# A minibinder against clostridial HPr

The binder covers a mostly helical face of the phosphocarrier protein HPr from Clostridia, where hydrophobic side chains lie beside serines and basic residues.

Target sequence: MKTEKITLKNETGLHARPASEIVKIASKYQSTINLIVDGKTINAKSILNIMAAGIKSSTEIEIQCDGADEESAMKELLKAFENNFGE

Starting binder, 78 residues: DSIYEKYLELLKEDPKEFLEIVLRFVDEKNYKKLEKIFNEAKKRGLTIAEVADRVLFYVPDDKLDDFVDALMELVKSQ

Predicted structure:
Amino acid sequence: MKTEKITLKNETGLHARPASEIVKIASKYQSTINLIVDGKTINAKSILNIMAAGIKSSTEIEIQCDGADEESAMKELLKAFENNFGE
Amino acid sequence: DSIYEKYLELLKEDPKEFLEIVLRFVDEKNYKKLEKIFNEAKKRGLTIAEVADRVLFYVPDDKLDDFVDALMELVKSQ
């Protein structure tokens, strides 16, 4: 299992566009992918799960990837967060 | 509409409102992609939430906010 912590830089939080990007990235991988926020586990492959969490700007997010392709999944997700989902 | 009735039959039992949302936000050129998703949903017993995750790939970027808002309103009305 790979785990990394990041701080969300997007001004509007994980609204529909960045949330959709996370789902599209995560869905490419076989690994189980979760976002941990305030001790809550959020399925990164579920748009409704992410949106229901209401993740705001400047939130610390723990990304967990567990599976055969966990390193590739983590690398692409971290790149997307660093690039602010092209925003 | 016959396309509406076809997709409703594939989803079996009562996501009529969900289907109306999907058809509003996905262009007709992608309806064959939707058919594949709905067939998989029937075969594997996918939930509406799991179907929405797959449909997401076919919603234009400039409509994503409205699509997700409609999904969230549907969930709140349940």

All structures and outcomes here come from computation, not experiment. Each design edits the template, meaning the best binder so far, and is compared with it.

At the start, the binder's helix 4 presents Asp53, Leu56 and Phe57 to the target. Helix 5 lays Leu64, Val68, Leu71, Met72 and Val75 across the target's Ala16, Ser20, Ile47, Leu48 and Met51.

## 1. D53V/F57Q

The D53V/F57Q variant is predicted to associate far less readily than the template. No reliable pose emerges. In the template, Asp53 rests on target Ser46 and hydrogen-bonds to the Ile47 backbone, while Phe57 lies against target Lys24 and Ser27. Valine's side chain cannot make that bond, and glutamine lacks the ring.

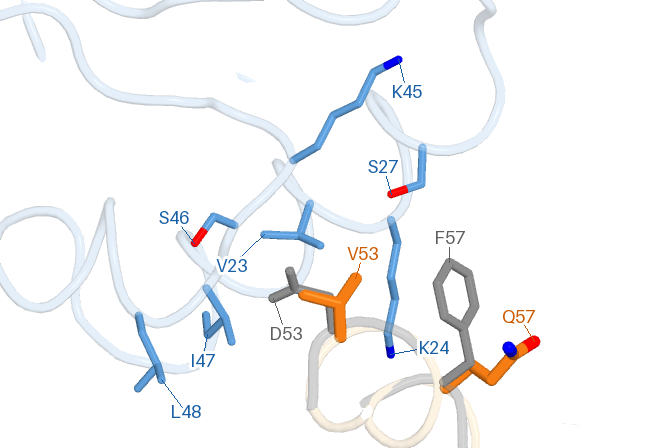
D53V/F57Q overlaid on the template's pose near target Lys24, Ser27 and Ile47, with old side chains gray, new ones orange and target residues blue. Dashes in these pictures mark polar contacts in a single prediction; the discussion ignores those that don't recur across predictions.

## 2. P15M/L64I

With P15M/L64I, predicted binding improves. Leu64 touches target Ser20, whereas branched Ile64 also reaches Ala16. Binder loop position 15 has no lasting contact either way, so isoleucine's fit is the likelier cause, though it is not isolated. This design becomes the template.

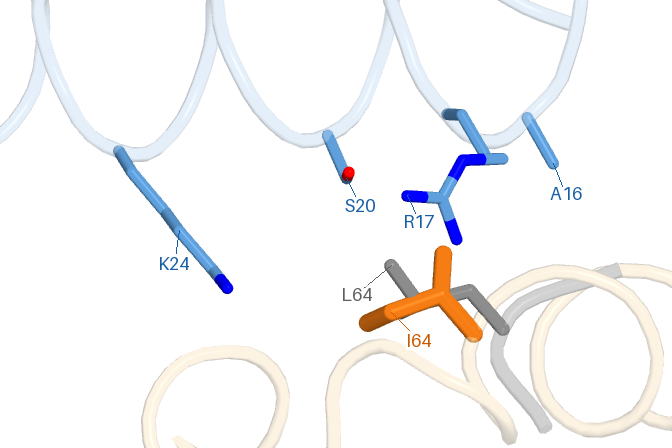
L64I beside target Ala16 and Ser20.

## 3. F57I/I64K

As long as F57I/I64K is included, the binder is expected to fall far short of the template. Its placement becomes uncertain. Isoleucine removes the flat ring from target Lys24 and Ser27, and Lys64 may bring unwelcome positive charge near target Arg17.

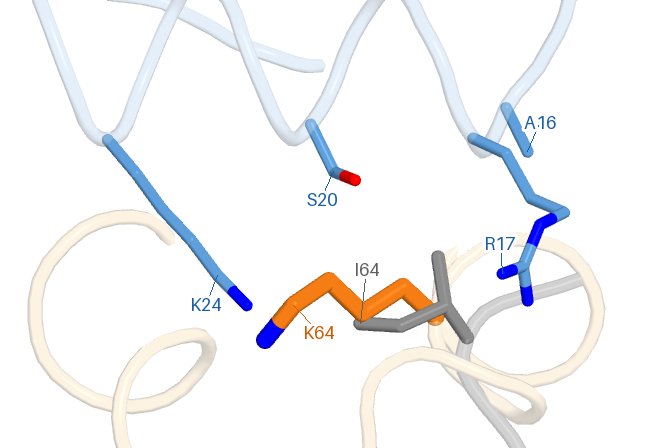
I64K overlaid on the template's pose near target Ala16, Arg17 and Ser20.

## 4. L56R/D62L

Put simply, L56R/D62L makes the modelled binder stick much less tightly. It finds no dependable pose. Leu56 sits against target Ser20, Val23 and Ile47, a largely nonpolar patch that probably suits arginine poorly. Asp62, in a binder loop, only grazes target Arg17.

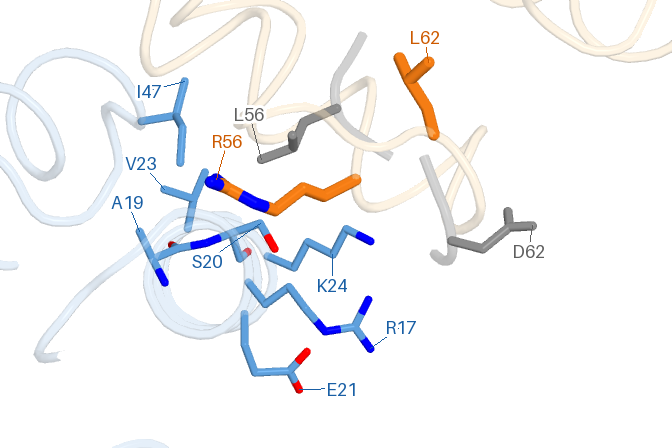
L56R/D62L overlaid on the template's pose near target Arg17, Val23 and Ile47.

## 5. D53M/D62Y

The D53M/D62Y variant is computed to associate much less readily than the template. The complex is poorly defined. Methionine is ill-equipped to replace Asp53's hydrogen bond to target Ile47, and Tyr62 removes a negative charge near target Arg17.

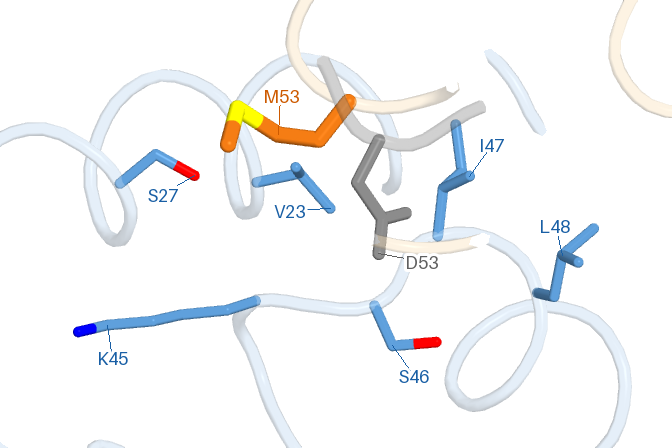
D53M beside target Ser46 and Ile47.

## 6. L56M/D65N

With L56M/D65N, predicted binding weakens. Met56 keeps leucine's contacts and adds target Lys24. Asp65 only brushes target Ala16 and Arg17, while Asn65 rests on Ala16 and hydrogen-bonds to the Arg17 backbone. Binder Leu71 gains target Leu48, but Ile64 loses Ala16. That loss, or the missing charge at 65, may outweigh the additions.

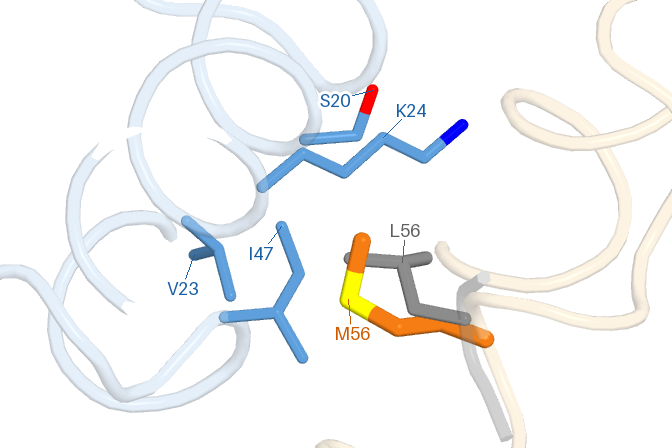
L56M among target Ser20, Val23, Lys24 and Ile47.

## 7. F57L/V75W

With F57L/V75W included, the binder is expected to underperform the template. Leu57 retains target Lys24 but loses Ser27. Trp75 settles on target Leu48, which Val75 hardly reaches, yet this apparently fails to compensate.

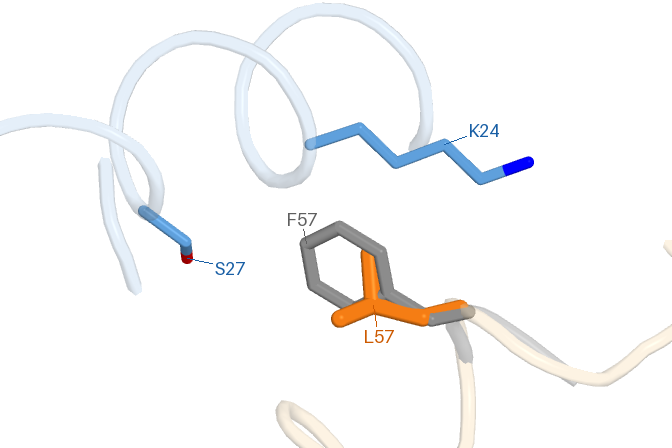
F57L beside target Lys24 and Ser27.

## 8. I64V/L71I

I64V/L71I makes the binder stick less tightly in the prediction. Valine, one carbon shorter than Ile64, keeps target Ala16 but loses Ser20. Ile71 and Val75 now lean on target Leu48, previously just skimmed, suggesting that contact there matters less than filling the site at 64.

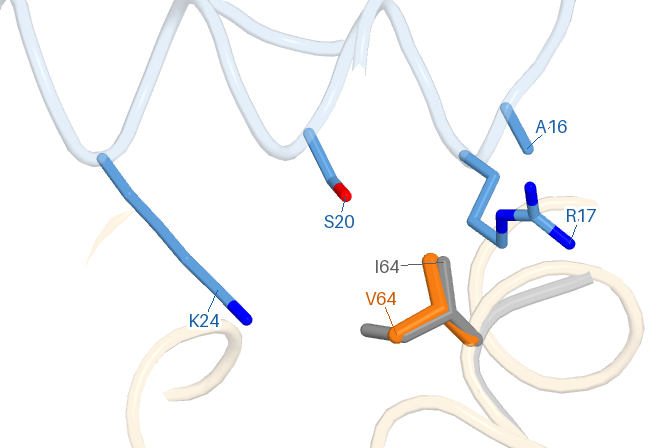
I64V beside target Ala16 and Ser20.

## 9. D53E/F57Y

The D53E/F57Y variant is predicted to associate far less readily than the template. Both edits are conservative, yet no trustworthy pose remains. Glutamate may overshoot the target Ile47 backbone, or tyrosine's hydroxyl may fit badly by target Lys24 and Ser27.

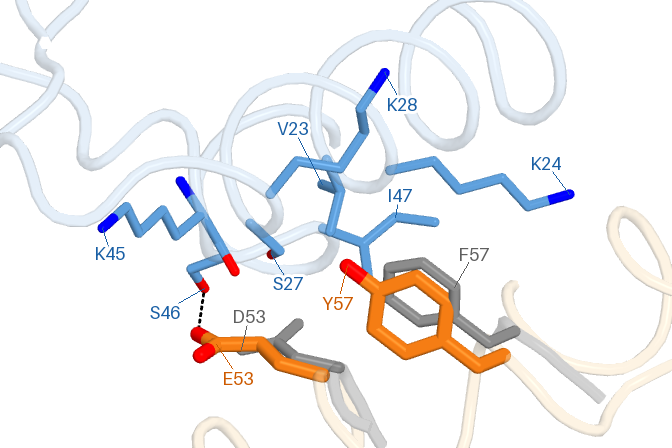
D53E/F57Y near target Lys24, Ser27, Ser46 and Ile47.

## 10. D53E/I64F

With D53E/I64F, computed binding weakens sharply. The pose is again unresolved, this time with Phe57 intact. That casts suspicion on Glu53, although Phe64 could also crowd target Ala16 and Ser20.

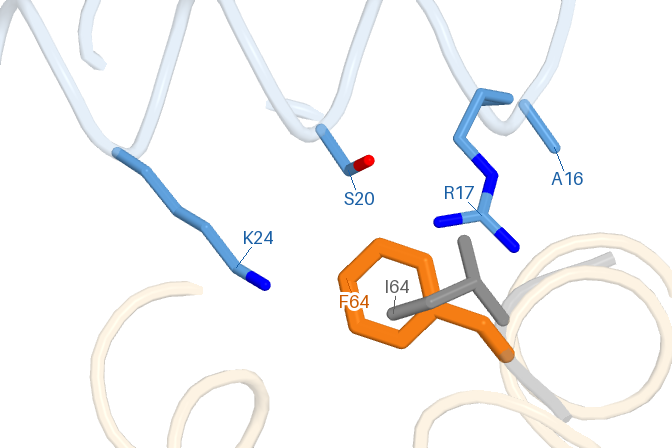
I64F beside target Ala16 and Ser20.

## 11. K12G/K43R

As long as K12G/K43R is included, the binder is expected to outbind the template. Neither position 12, in a loop, nor 43, in helix 3, touches the target consistently before or after, so contacts do not explain the gain. This design becomes the template, carrying P15M/L64I with it.

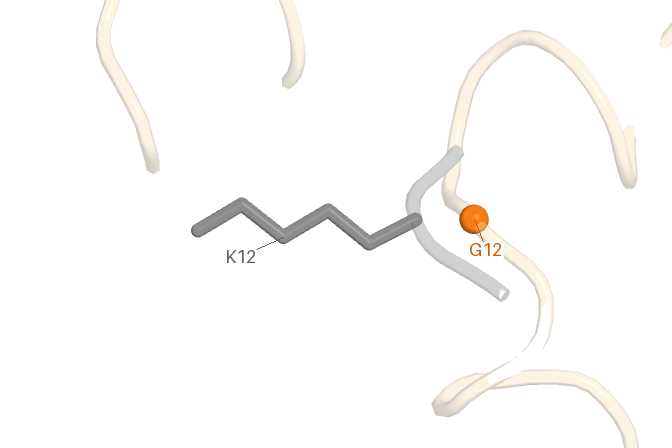
K12G, with no target residue near enough to show.

## 12. D53S/D61E

Put simply, D53S/D61E leaves the modelled binder sticking much less tightly. Ser53 hydrogen-bonds to the backbone of target Lys45 and Ile47, but gives up aspartate's charge and its packing on Ser46. Glu61 preserves Asp61's salt bridge to target Lys24 while approaching target Glu21, a possible source of repulsion.

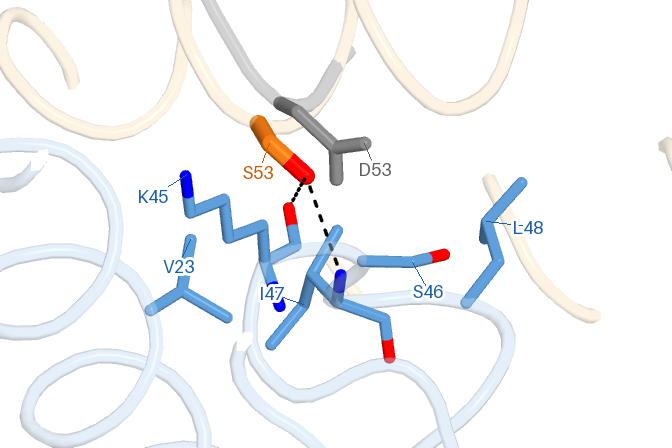
D53S beside target Lys45, Ser46 and Ile47.

## 13. I64M/D65Y

The I64M/D65Y variant is computed to associate less readily than the template. Met64 keeps target Ser20 but loses Ala16. Tyr65 takes up Ala16 and abandons target Arg17, where Asp65 rests in this template. Both the branched shape and the charge pairing may be missed.

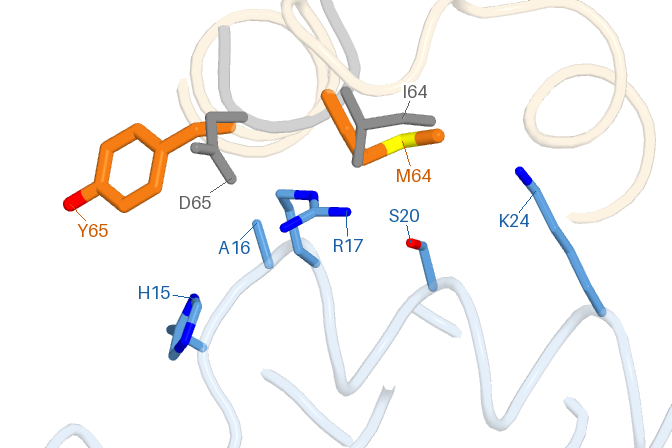
I64M/D65Y near target Ala16, Arg17 and Ser20.

## 14. E35R/F57E

With E35R/F57E, predicted binding weakens greatly. Glu57 scarcely meets target Lys24 and loses Ser27, while position 35 in helix 3 makes no sustained contact either way. The lysine's hydrocarbon stem seems to offer a ring more than its charge offers an acid.

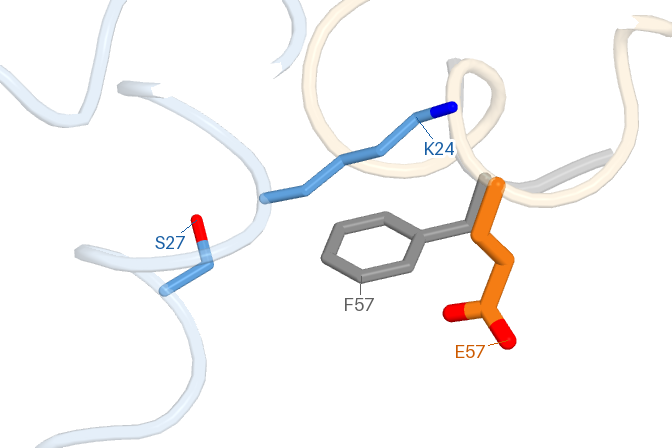
F57E beside target Lys24 and Ser27.

## 15. I64Q/V75Y

Carrying I64Q/V75Y, the binder is expected to trail the template badly. No clear docking position emerges. Glutamine puts a polar group where Ile64 meets target Ala16 and Ser20, and tyrosine adds bulk where Val75 skims target Leu48.

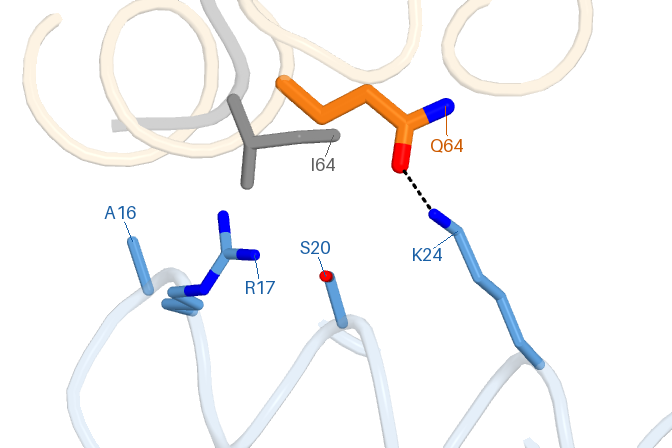
I64Q beside target Ala16 and Ser20.

## 16. F57Q/L71Q

F57Q/L71Q makes the modelled binder stick far less tightly. Its pose cannot be pinned down. Losing the ring against target Lys24 and Ser27 is a plausible cause. Leu71 only brushes target Leu48, though a polar replacement might disturb the binder's own packing.

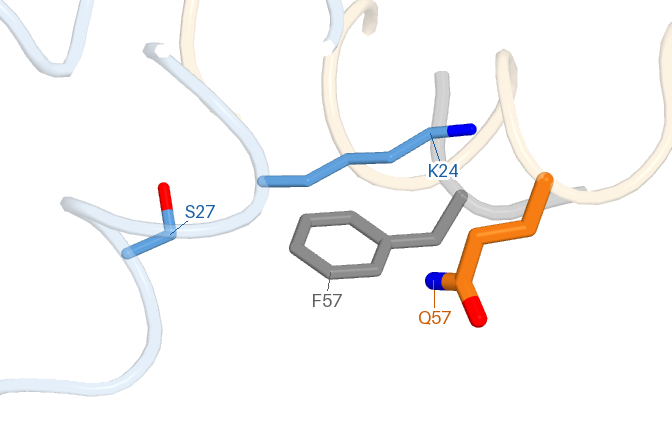
F57Q beside target Lys24 and Ser27.

## 17. L56A/F57E

The L56A/F57E variant is predicted to associate much less readily than the template. It has no convincing pose. Together the edits strip helix 4 of the hydrophobic bulk covering target Ser20, Val23, Lys24, Ser27 and Ile47.

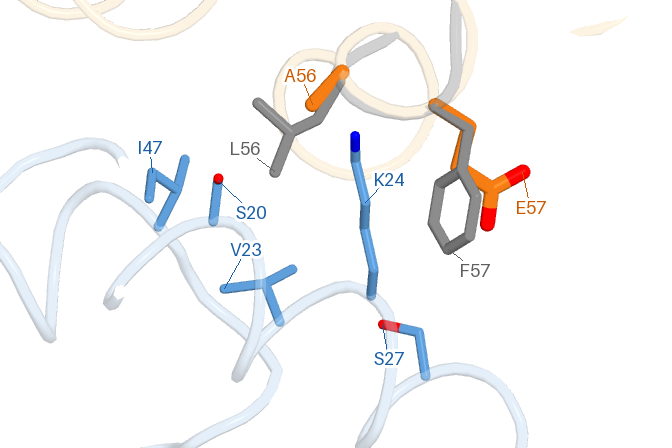
L56A/F57E overlaid on the template's pose near target Val23, Lys24 and Ile47.

## 18. A49Y/D53N

With A49Y/D53N, computed binding drops steeply. Tyr49 in helix 4 packs against target Leu48, which Ala49 only grazes. Asn53 keeps aspartate's contacts and adds a hydrogen bond to the target Lys45 backbone. Binder Leu71 and Met72 also gain target Leu48 and Ala52, respectively. The contacts do not explain the drop, though the lost charge at 53 might.

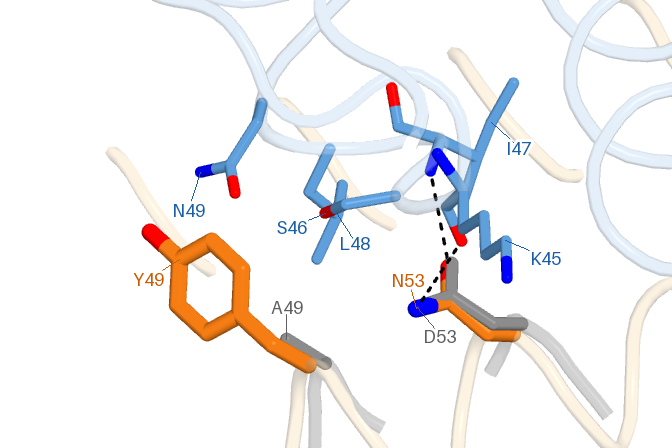
A49Y/D53N near target Lys45, Ser46, Ile47 and Leu48.

## The resulting binder

Design 11 is the best overall. It carries K12G/P15M/K43R/L64I and is predicted to bind far better than the starting binder, with a confidently modelled interface.

Final sequence: DSIYEKYLELLGEDMKEFLEIVLRFVDEKNYKKLEKIFNEAKRRGLTIAEVADRVLFYVPDDKIDDFVDALMELVKSQ

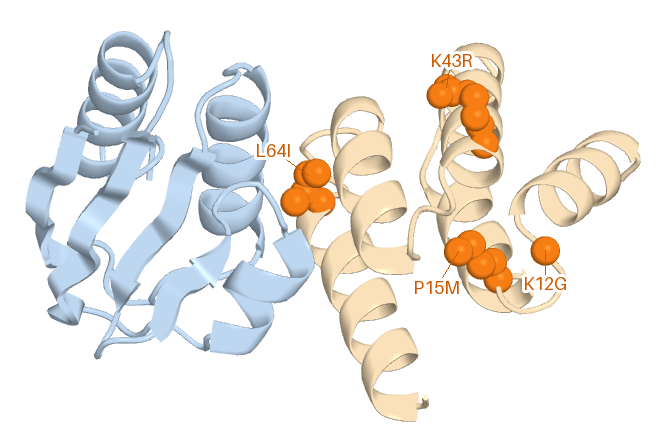
The whole final complex, with the target pale blue, the binder pale orange and side chains changed from the start as orange spheres.

## What this target wants

Because edits come in pairs, preferences at single positions are inferences. On helix 4, the predictions favor Asp53, whose short, charged side chain meets the target backbone at Ile47, near the start of a helix. Every design replacing it fares far worse, even when the hydrogen bond survives. They also favor Leu56 against target Ser20, Val23 and Ile47, and the ring of Phe57 across target Lys24 and Ser27.

On helix 5, they favor Ile64, the only residue tried there that is seen to span target Ala16 and Ser20. Hydrophobic Val68 and Met72, never edited, cover target Ala16, Ile47, Leu48 and Met51. Acidic Asp61 and Asp65 complement target Lys24 and Arg17.

The predictions disfavor polar or charged side chains at 56, 57 and 64, and changes in size at those positions. Extra packing on target Leu48 never rescues a design that also alters one of these anchors or Asp53.